Client: My target is bacterial protein ApaG: MSAGVRVEVHVKPEYAEVHSDPGNRRYLFIYHVSIYNAGTVSVQLLSRYWQISDADGRVEEVQGDGVVGQQPVIAAGQAFYYHSFCVLETPVGCMQGSYRMSRPDDGEVFDVPIAAFTLAVPGSLN

The starting minibinder is: RIIRIVPYEANSFEEKIDKVLEFLDKKEEDDDDEDDDYELIFIDENGNESSAHITSNGFVPYH

Backbone model:
Amino acid sequence: MSAGVRVEVHVKPEYAEVHSDPGNRRYLFIYHVSIYNAGTVSVQLLSRYWQISDADGRVEEVQGDGVVGQQPVIAAGQAFYYHSFCVLETPVGCMQGSYRMSRPDDGEVFDVPIAAFTLAVPGSLN
Amino acid sequence: RIIRIVPYEANSFEEKIDKVLEFLDKKEEDDDDEDDDYELIFIDENGNESSAHITSNGFVPYH
């Protein structure tokens, strides 16, 4: 971990029934992300990496610059919020990943893990 | 494997979802079994870009 850096990532997924079509194996999930800078120095989000898996064991990886078209600088004690979506062919899946970030003051680059979370249609886990 | 770029204008989260779902319908109708991936690029009225990656397996992580 870089000195003065403490970043907390929280994700809340939700199933978007309106955009889904189970009869055509389409399950759309919206996920809400909060990136909180609990450290003492600013950080800048550069890129994200996601590993996405479904109930059939398929796994895909995605990497790209920024999030939702932005590379925000998050000051100490502040948070950046965004939401996004993911389409699966099964009613259950999993996402995990990391953000690549930097400290703008010296350009040091580091990764922040995104803990695995489950995407699930309500009631499908039982 | 070829990644094909498909540009769209979309100003809202809902428009981006609609474009992705329309693309998935059209991809299936075209009956192209090639293992191509697609990168859908969305540009809003302010010039901001976002994208969705569509894999041959049907995953669509939006970012």
């Amino acid at each position: 971990m870089s000195a003065g850096v403490r970043v907390e990532v929280h994700v809340k997924p939700e199933y978007a029934e309106v955009h889904s079509d189970p009869g055509n194996r389409r399950y759309l999930f919206i996920y809400h992300v909060s990136i909180y800078n609990a450290g003492t120095v600013s950080v800048q989000l550069l890129s994200r990496y996601w590993q996405i898996s479904d109930a059939d064991g398929r796994v895909e990886e995605v990497q790209g610059d920024g999030v939702v078209g932005q590379q925000p600088v998050i000051a100490a004690g502040q948070a950046f919020y965004y939401h996004s979506f993911c389409v699966l062919e099964t009613p259950v899946g999993c996402m995990q990943g990391s953000y690549r970030m930097s400290r703008p003051d010296d350009g040091e680059v580091f990764d922040v893990p995104i803990a695995a979370f489950t995407l699930a249609v309500p009631g499908s886990l039982n | 494997r070829i990644i094909r770029i498909v540009p769209y204008e979309a100003n809202s989260f809902e428009e981006k979802i609609d474009k992705v779902l329309e693309f998935l319908d059209k991809k299936e109708e075209d009956d192209d079994d090639e293992d191509d991936d697609y990168e859908l690029i969305f540009i809003d009225e302010n010039g901001n870009e976002s994208s969705a990656h569509i894999t041959s397996n049907g995953f669509v992580p939006y970012h």

How does it sit?

Consultant: The binder's last strand, including V60 and Y62, pairs through its backbone with target F85 and V87. From its helix, F13, I17 and V20 gather around target F85. All structures and outcomes here are computed, not measured. Each variant is compared with the reference, the best design so far.

Client: Take the binder substitutions S12→T, E28→D and H63→L. S12 has no steady contact, E28 grazes target N24 and R26, and H63 hydrogen-bonds to target R48 and V68.

Consultant: The modelled interface improves, making this the reference. D28 forms a salt bridge with target R26, while T12 stays free and L63 makes only light contacts. The charge pair may help, but no substitution is isolated.

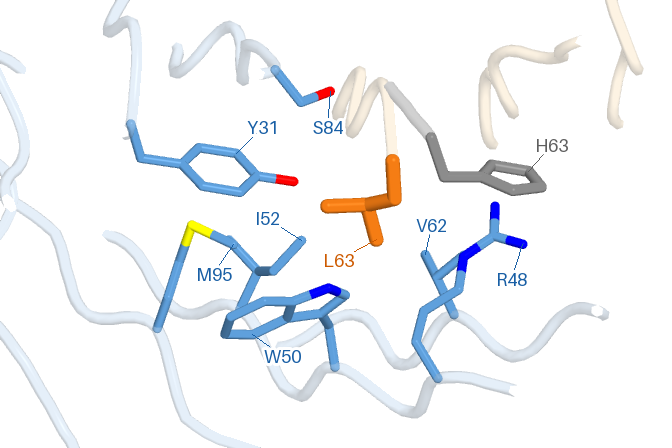
H63→L near target Y31, R48 and W50, with the old side chain gray, the new one orange and the target blue. Here and below, any dashes link polar atoms that lie close in one sampled model; some don't hold up in repeat predictions, and the text doesn't count them.

Client: What about K16→Y, I17→T and E49→S? I17 rests on target H19, L28 and F85, while K16 brushes target F85 and E49 target G69.

Consultant: This scores far below the reference, with no reliable binding pose. A small polar threonine may leave I17's largely hydrophobic site poorly filled, though the other substitutions could contribute.

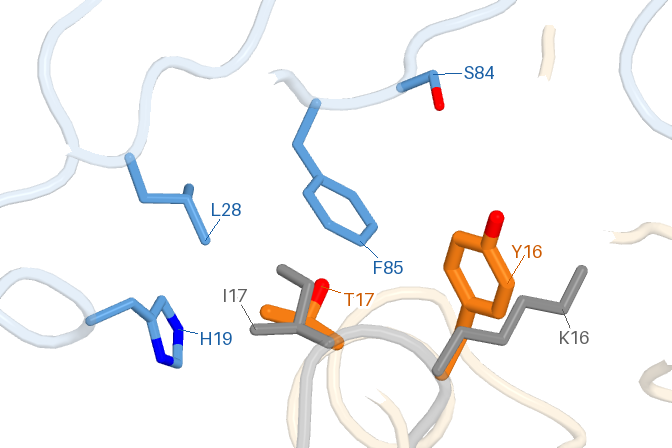
I17→T and K16→Y near target H19, L28 and F85.

Client: And F13→M with Y62→W? Both old rings lie against target S84 and F85, and F13 also meets target I30 and H83.

Consultant: The pair is predicted to diminish binding. M13 loses target I30, and W62 loses target S84 and the backbone pairing with F85. The original rings probably fit this surface better.

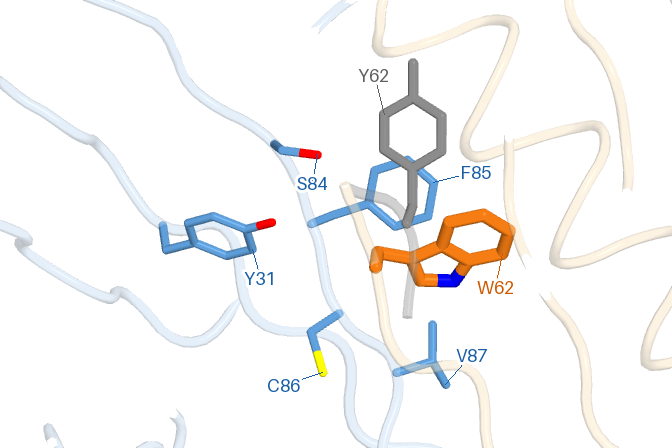
Y62→W beside target Y31, S84 and F85.

Client: Suppose we combine V20→L, T55→M, Y62→F and L63→E. V20 and Y62 contact target F85, T55 meets target E60, and L63 skims target R48 and its surroundings.

Consultant: They are predicted to destabilize the complex severely, and no trustworthy pose emerges. Crowding near target F85 is conceivable, but there are no contacts to confirm it.

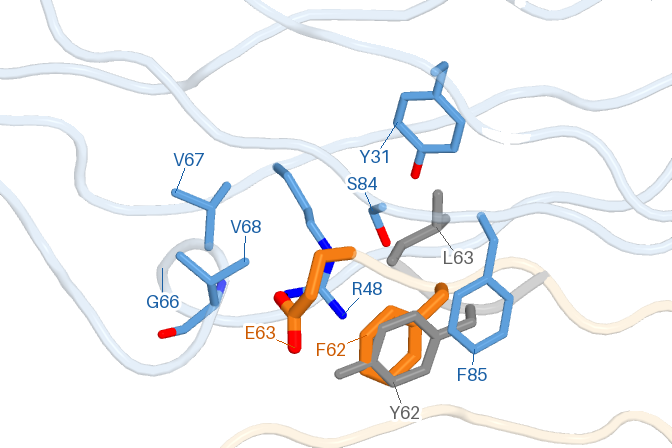
L63→E and Y62→F near target R48, V68 and F85.

Client: How about L63→E with F13→Y and S50→Y? F13 occupies the target's I30–F85 patch, S50 touches target V68, and L63 sits loosely by target R48.

Consultant: The modelled interface deteriorates. Yet E63 gains a salt bridge with target R48, Y13 hydrogen-bonds to target S84's backbone, and Y50 reaches target G69. These contacts don't explain the decline; burying polar groups may cost more than the bonds repay.

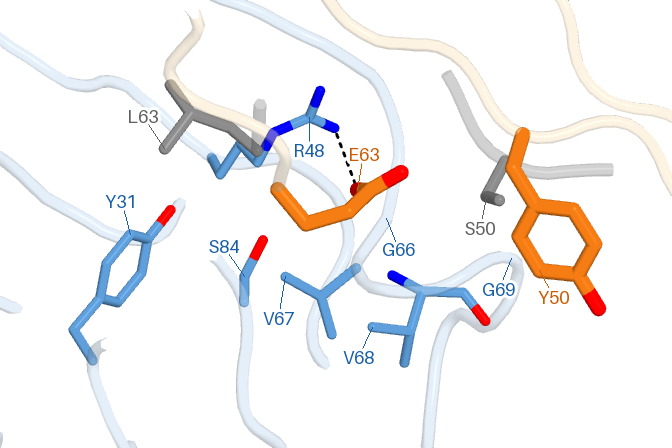
L63→E and S50→Y near target R48, V68 and G69.

Client: Consider S50→A, N57→H and F59→V. S50 touches target V68, N57 hydrogen-bonds to target E60, and F59 spreads across target I52, D54 and L88.

Consultant: Predicted binding is essentially unchanged, so the reference stays. A50 keeps its contact, H57 shifts to target R58, and V59 only grazes target C86, V87 and L88. F59's broad contact seems dispensable, unless the other substitutions compensate.

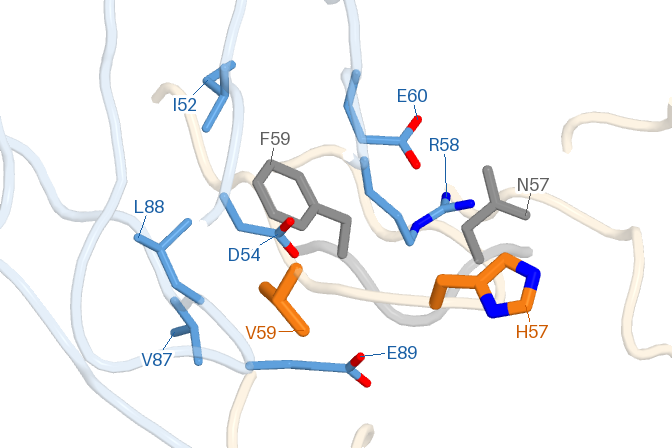
F59→V and N57→H near target I52, R58, E60 and L88.

Client: What does P61→I do alone? The proline sits against target I52 and V62.

Consultant: It is predicted to stabilize the complex and is carried forward. I61 touches the same hydrophobic pair. Isoleucine suits a strand better than proline and restores a backbone NH, which plausibly steadies this segment.

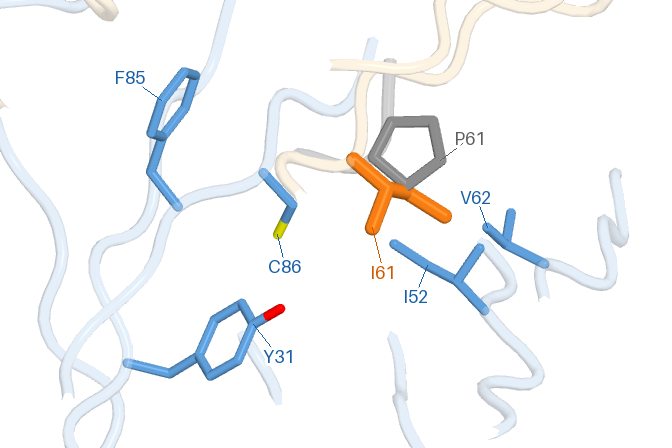
P61→I beside target I52 and V62.

Client: Now D36→I, E39→L, S50→T and V60→A. Only V60 has a steady contact in this reference, pairing with target V87.

Consultant: The variant scores above the reference and replaces it. A60 keeps the pairing, T50 touches target V68, and binder L21 and L24 now reach target V87; I36 and L39 make no steady contact. The smaller alanine may let the helix settle closer, though the credit cannot be divided.

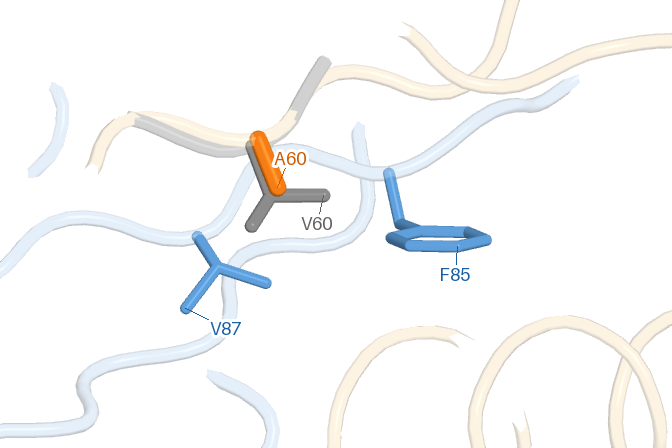
V60→A beside target F85 and V87.

Client: And L21→M with D25→L? L21 touches target H19, L28 and V87, while D25 bonds to target N24 and R26.

Consultant: The modelled interface holds about level, and neither is kept. M21 trades target H19 for R26, and L25 loses both polar links. D25's salt bridge may be expendable, perhaps because binder D28 is also nearby.

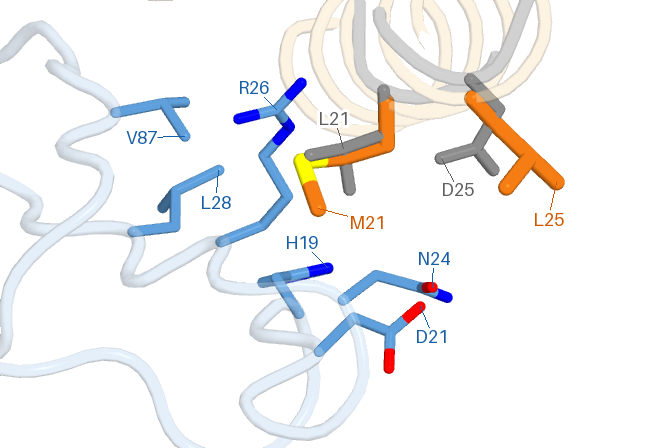
L21→M and D25→L near target H19, N24, R26 and L28.

Client: What of L24→I and H53→L? L24 contacts target R26 and V87, and H53 leans on target V62.

Consultant: Together they are predicted to boost binding, giving a new reference. I24 retains only target R26, and L53 stays on target V62. Leucine may suit that nonpolar neighbor better than histidine, but the contacts show no clear cause.

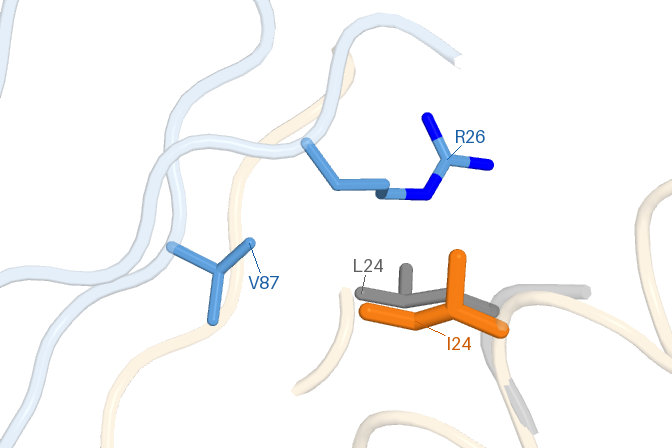
L24→I near target R26 and V87.

Client: Take T55→S alone. T55 rests against target E60.

Consultant: It scores about level with the reference and is not adopted. S55 adds a hydrogen bond to target E60, while binder L53 and I61 lose target V62. These shifts may offset each other.

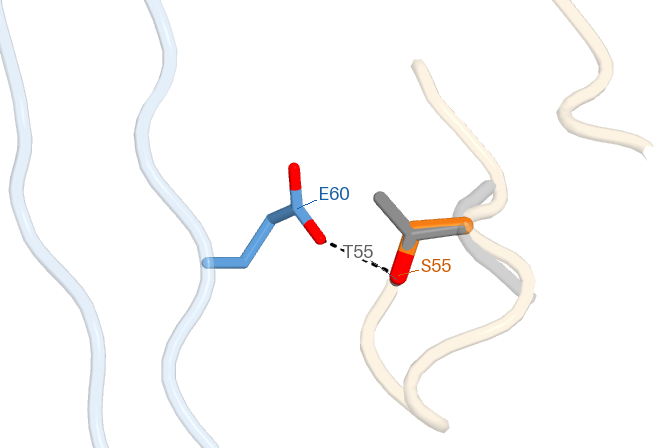
T55→S beside target E60.

Client: What if F23→Q and K27→I accompany T55→S? Of these, only T55 has a steady partner, target E60.

Consultant: Predicted binding hardly moves, and the reference stands. S55 again bonds to target E60. Q23 and I27 stay off the target, probably why their chemistry matters little.

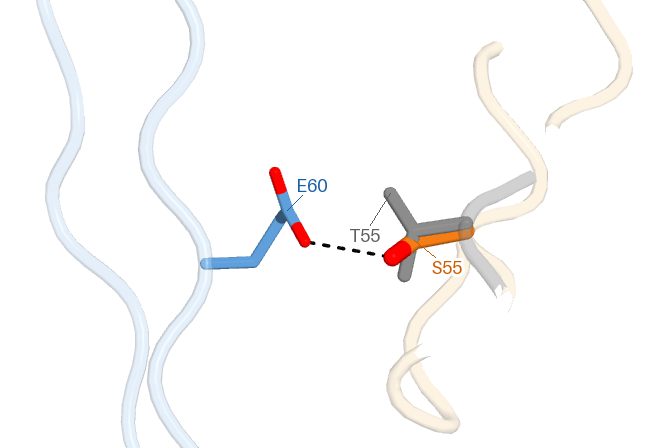
T55→S, from the combined variant, next to target E60.

Client: How do F13→N and N57→W fare? F13 covers target I30, H83, S84 and F85, and N57 bonds to target V59's backbone.

Consultant: The variant scores far below the reference. N13 offers only a hydrogen bond to target H83, and W57 swaps its bond for contact with target R58. Losing the ring at 13 is a likely cause, although the bulky tryptophan may share responsibility.

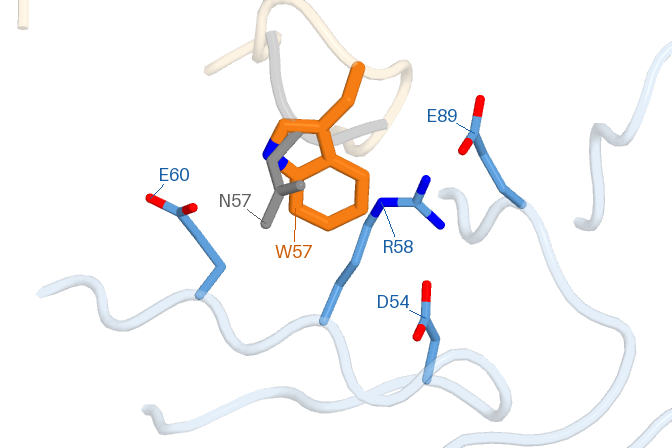
N57→W near target D54, R58 and E60, with the old binder laid onto the new pose.

Client: Consider R1→K, L21→F, I24→V and E49→M. R1 forms a salt bridge with target E60, L21 touches target H19 and L28, I24 meets target R26, and E49 brushes target G69.

Consultant: This set is predicted to destabilize the complex. K1 loses the bridge, F21 adds target R26 and V87, and V24 and M49 keep the same partners. The lost charge pair or crowding by F21 could be responsible.

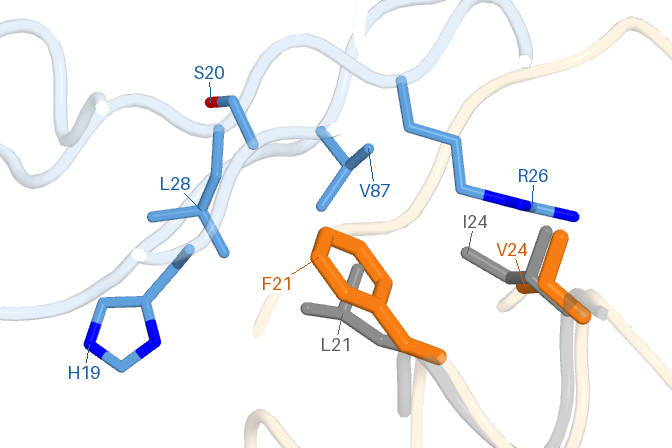
L21→F and I24→V near target H19, R26, L28 and V87.

Client: And just K27→I with T55→S? K27 has no steady contact, and T55 touches target E60.

Consultant: The modelled interface is much the same, so neither is retained. I27 stays clear and S55 bonds to target E60 again. That bond seems to add little, perhaps because water competes for it.

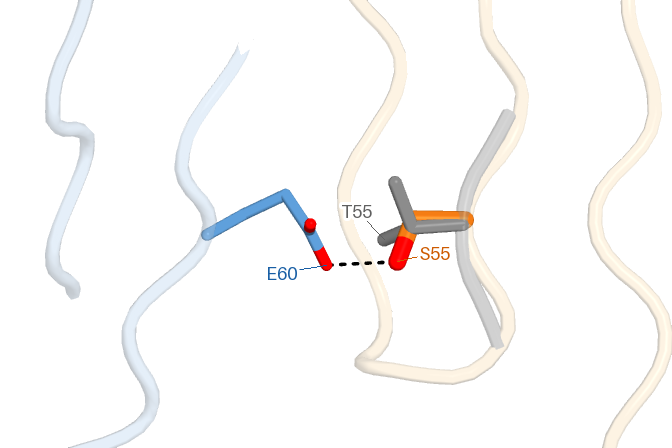
T55→S, here paired with K27→I, facing target E60.

Client: What about D32→E and E49→V? D32 has no steady partner, and E49 skims target G69.

Consultant: Predicted binding stays about even, leaving the reference in place. E32 remains free and V49 still only grazes target G69, so both positions appear peripheral.

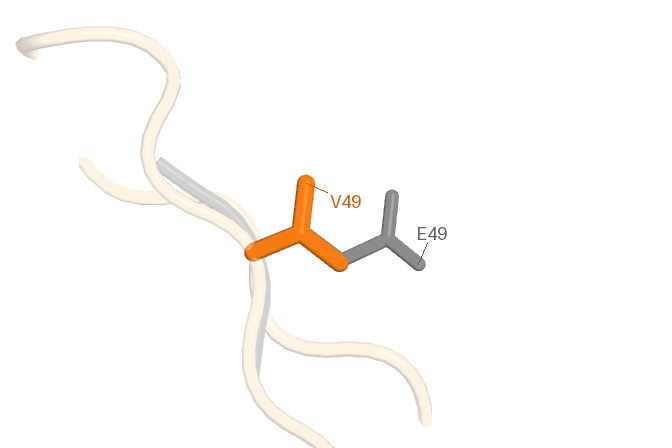
E49→V, with no target residue close enough to be drawn.

Client: Which design is best overall?

Consultant: The one carrying S12→T, L24→I, E28→D, D36→I, E39→L, S50→T, H53→L, V60→A, P61→I and H63→L. It scores far above the start, with a confidently predicted interface.

Its sequence is: RIIRIVPYEANTFEEKIDKVLEFIDKKDEDDDDEDIDYLLIFIDENGNETSALITSNGFAIYL

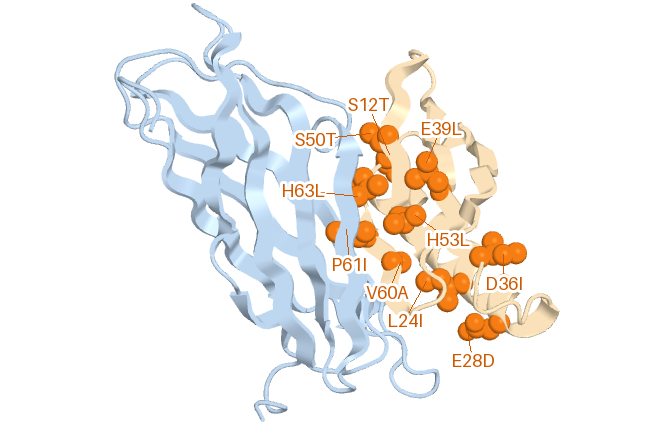
The whole final complex, with the target pale blue, the binder pale orange and side chains that differ from the start as orange spheres.

Client: So what does this target want from a binder?

Consultant: The predictions favor a strand that pairs with target F85 and V87. Along it they favor a small A60, Y62 against target S84 and F85, and a strand-friendly hydrophobic I61 over target I52 and V62, the only gain traced to a single substitution. On the helix, they favor nonpolar F13, I17, V20 and L21 covering the patch around target L28, I30 and F85. At the margins, the best design sets D28 against target R26, R1 against target E60, and L53 on target V62.

They argue against proline at 61 and, less firmly because substitutions came in groups, against polar residues at 13 or 17, replacing Y62, or glutamate at 63. An extra hydrogen bond or salt bridge does not by itself assure better predicted binding.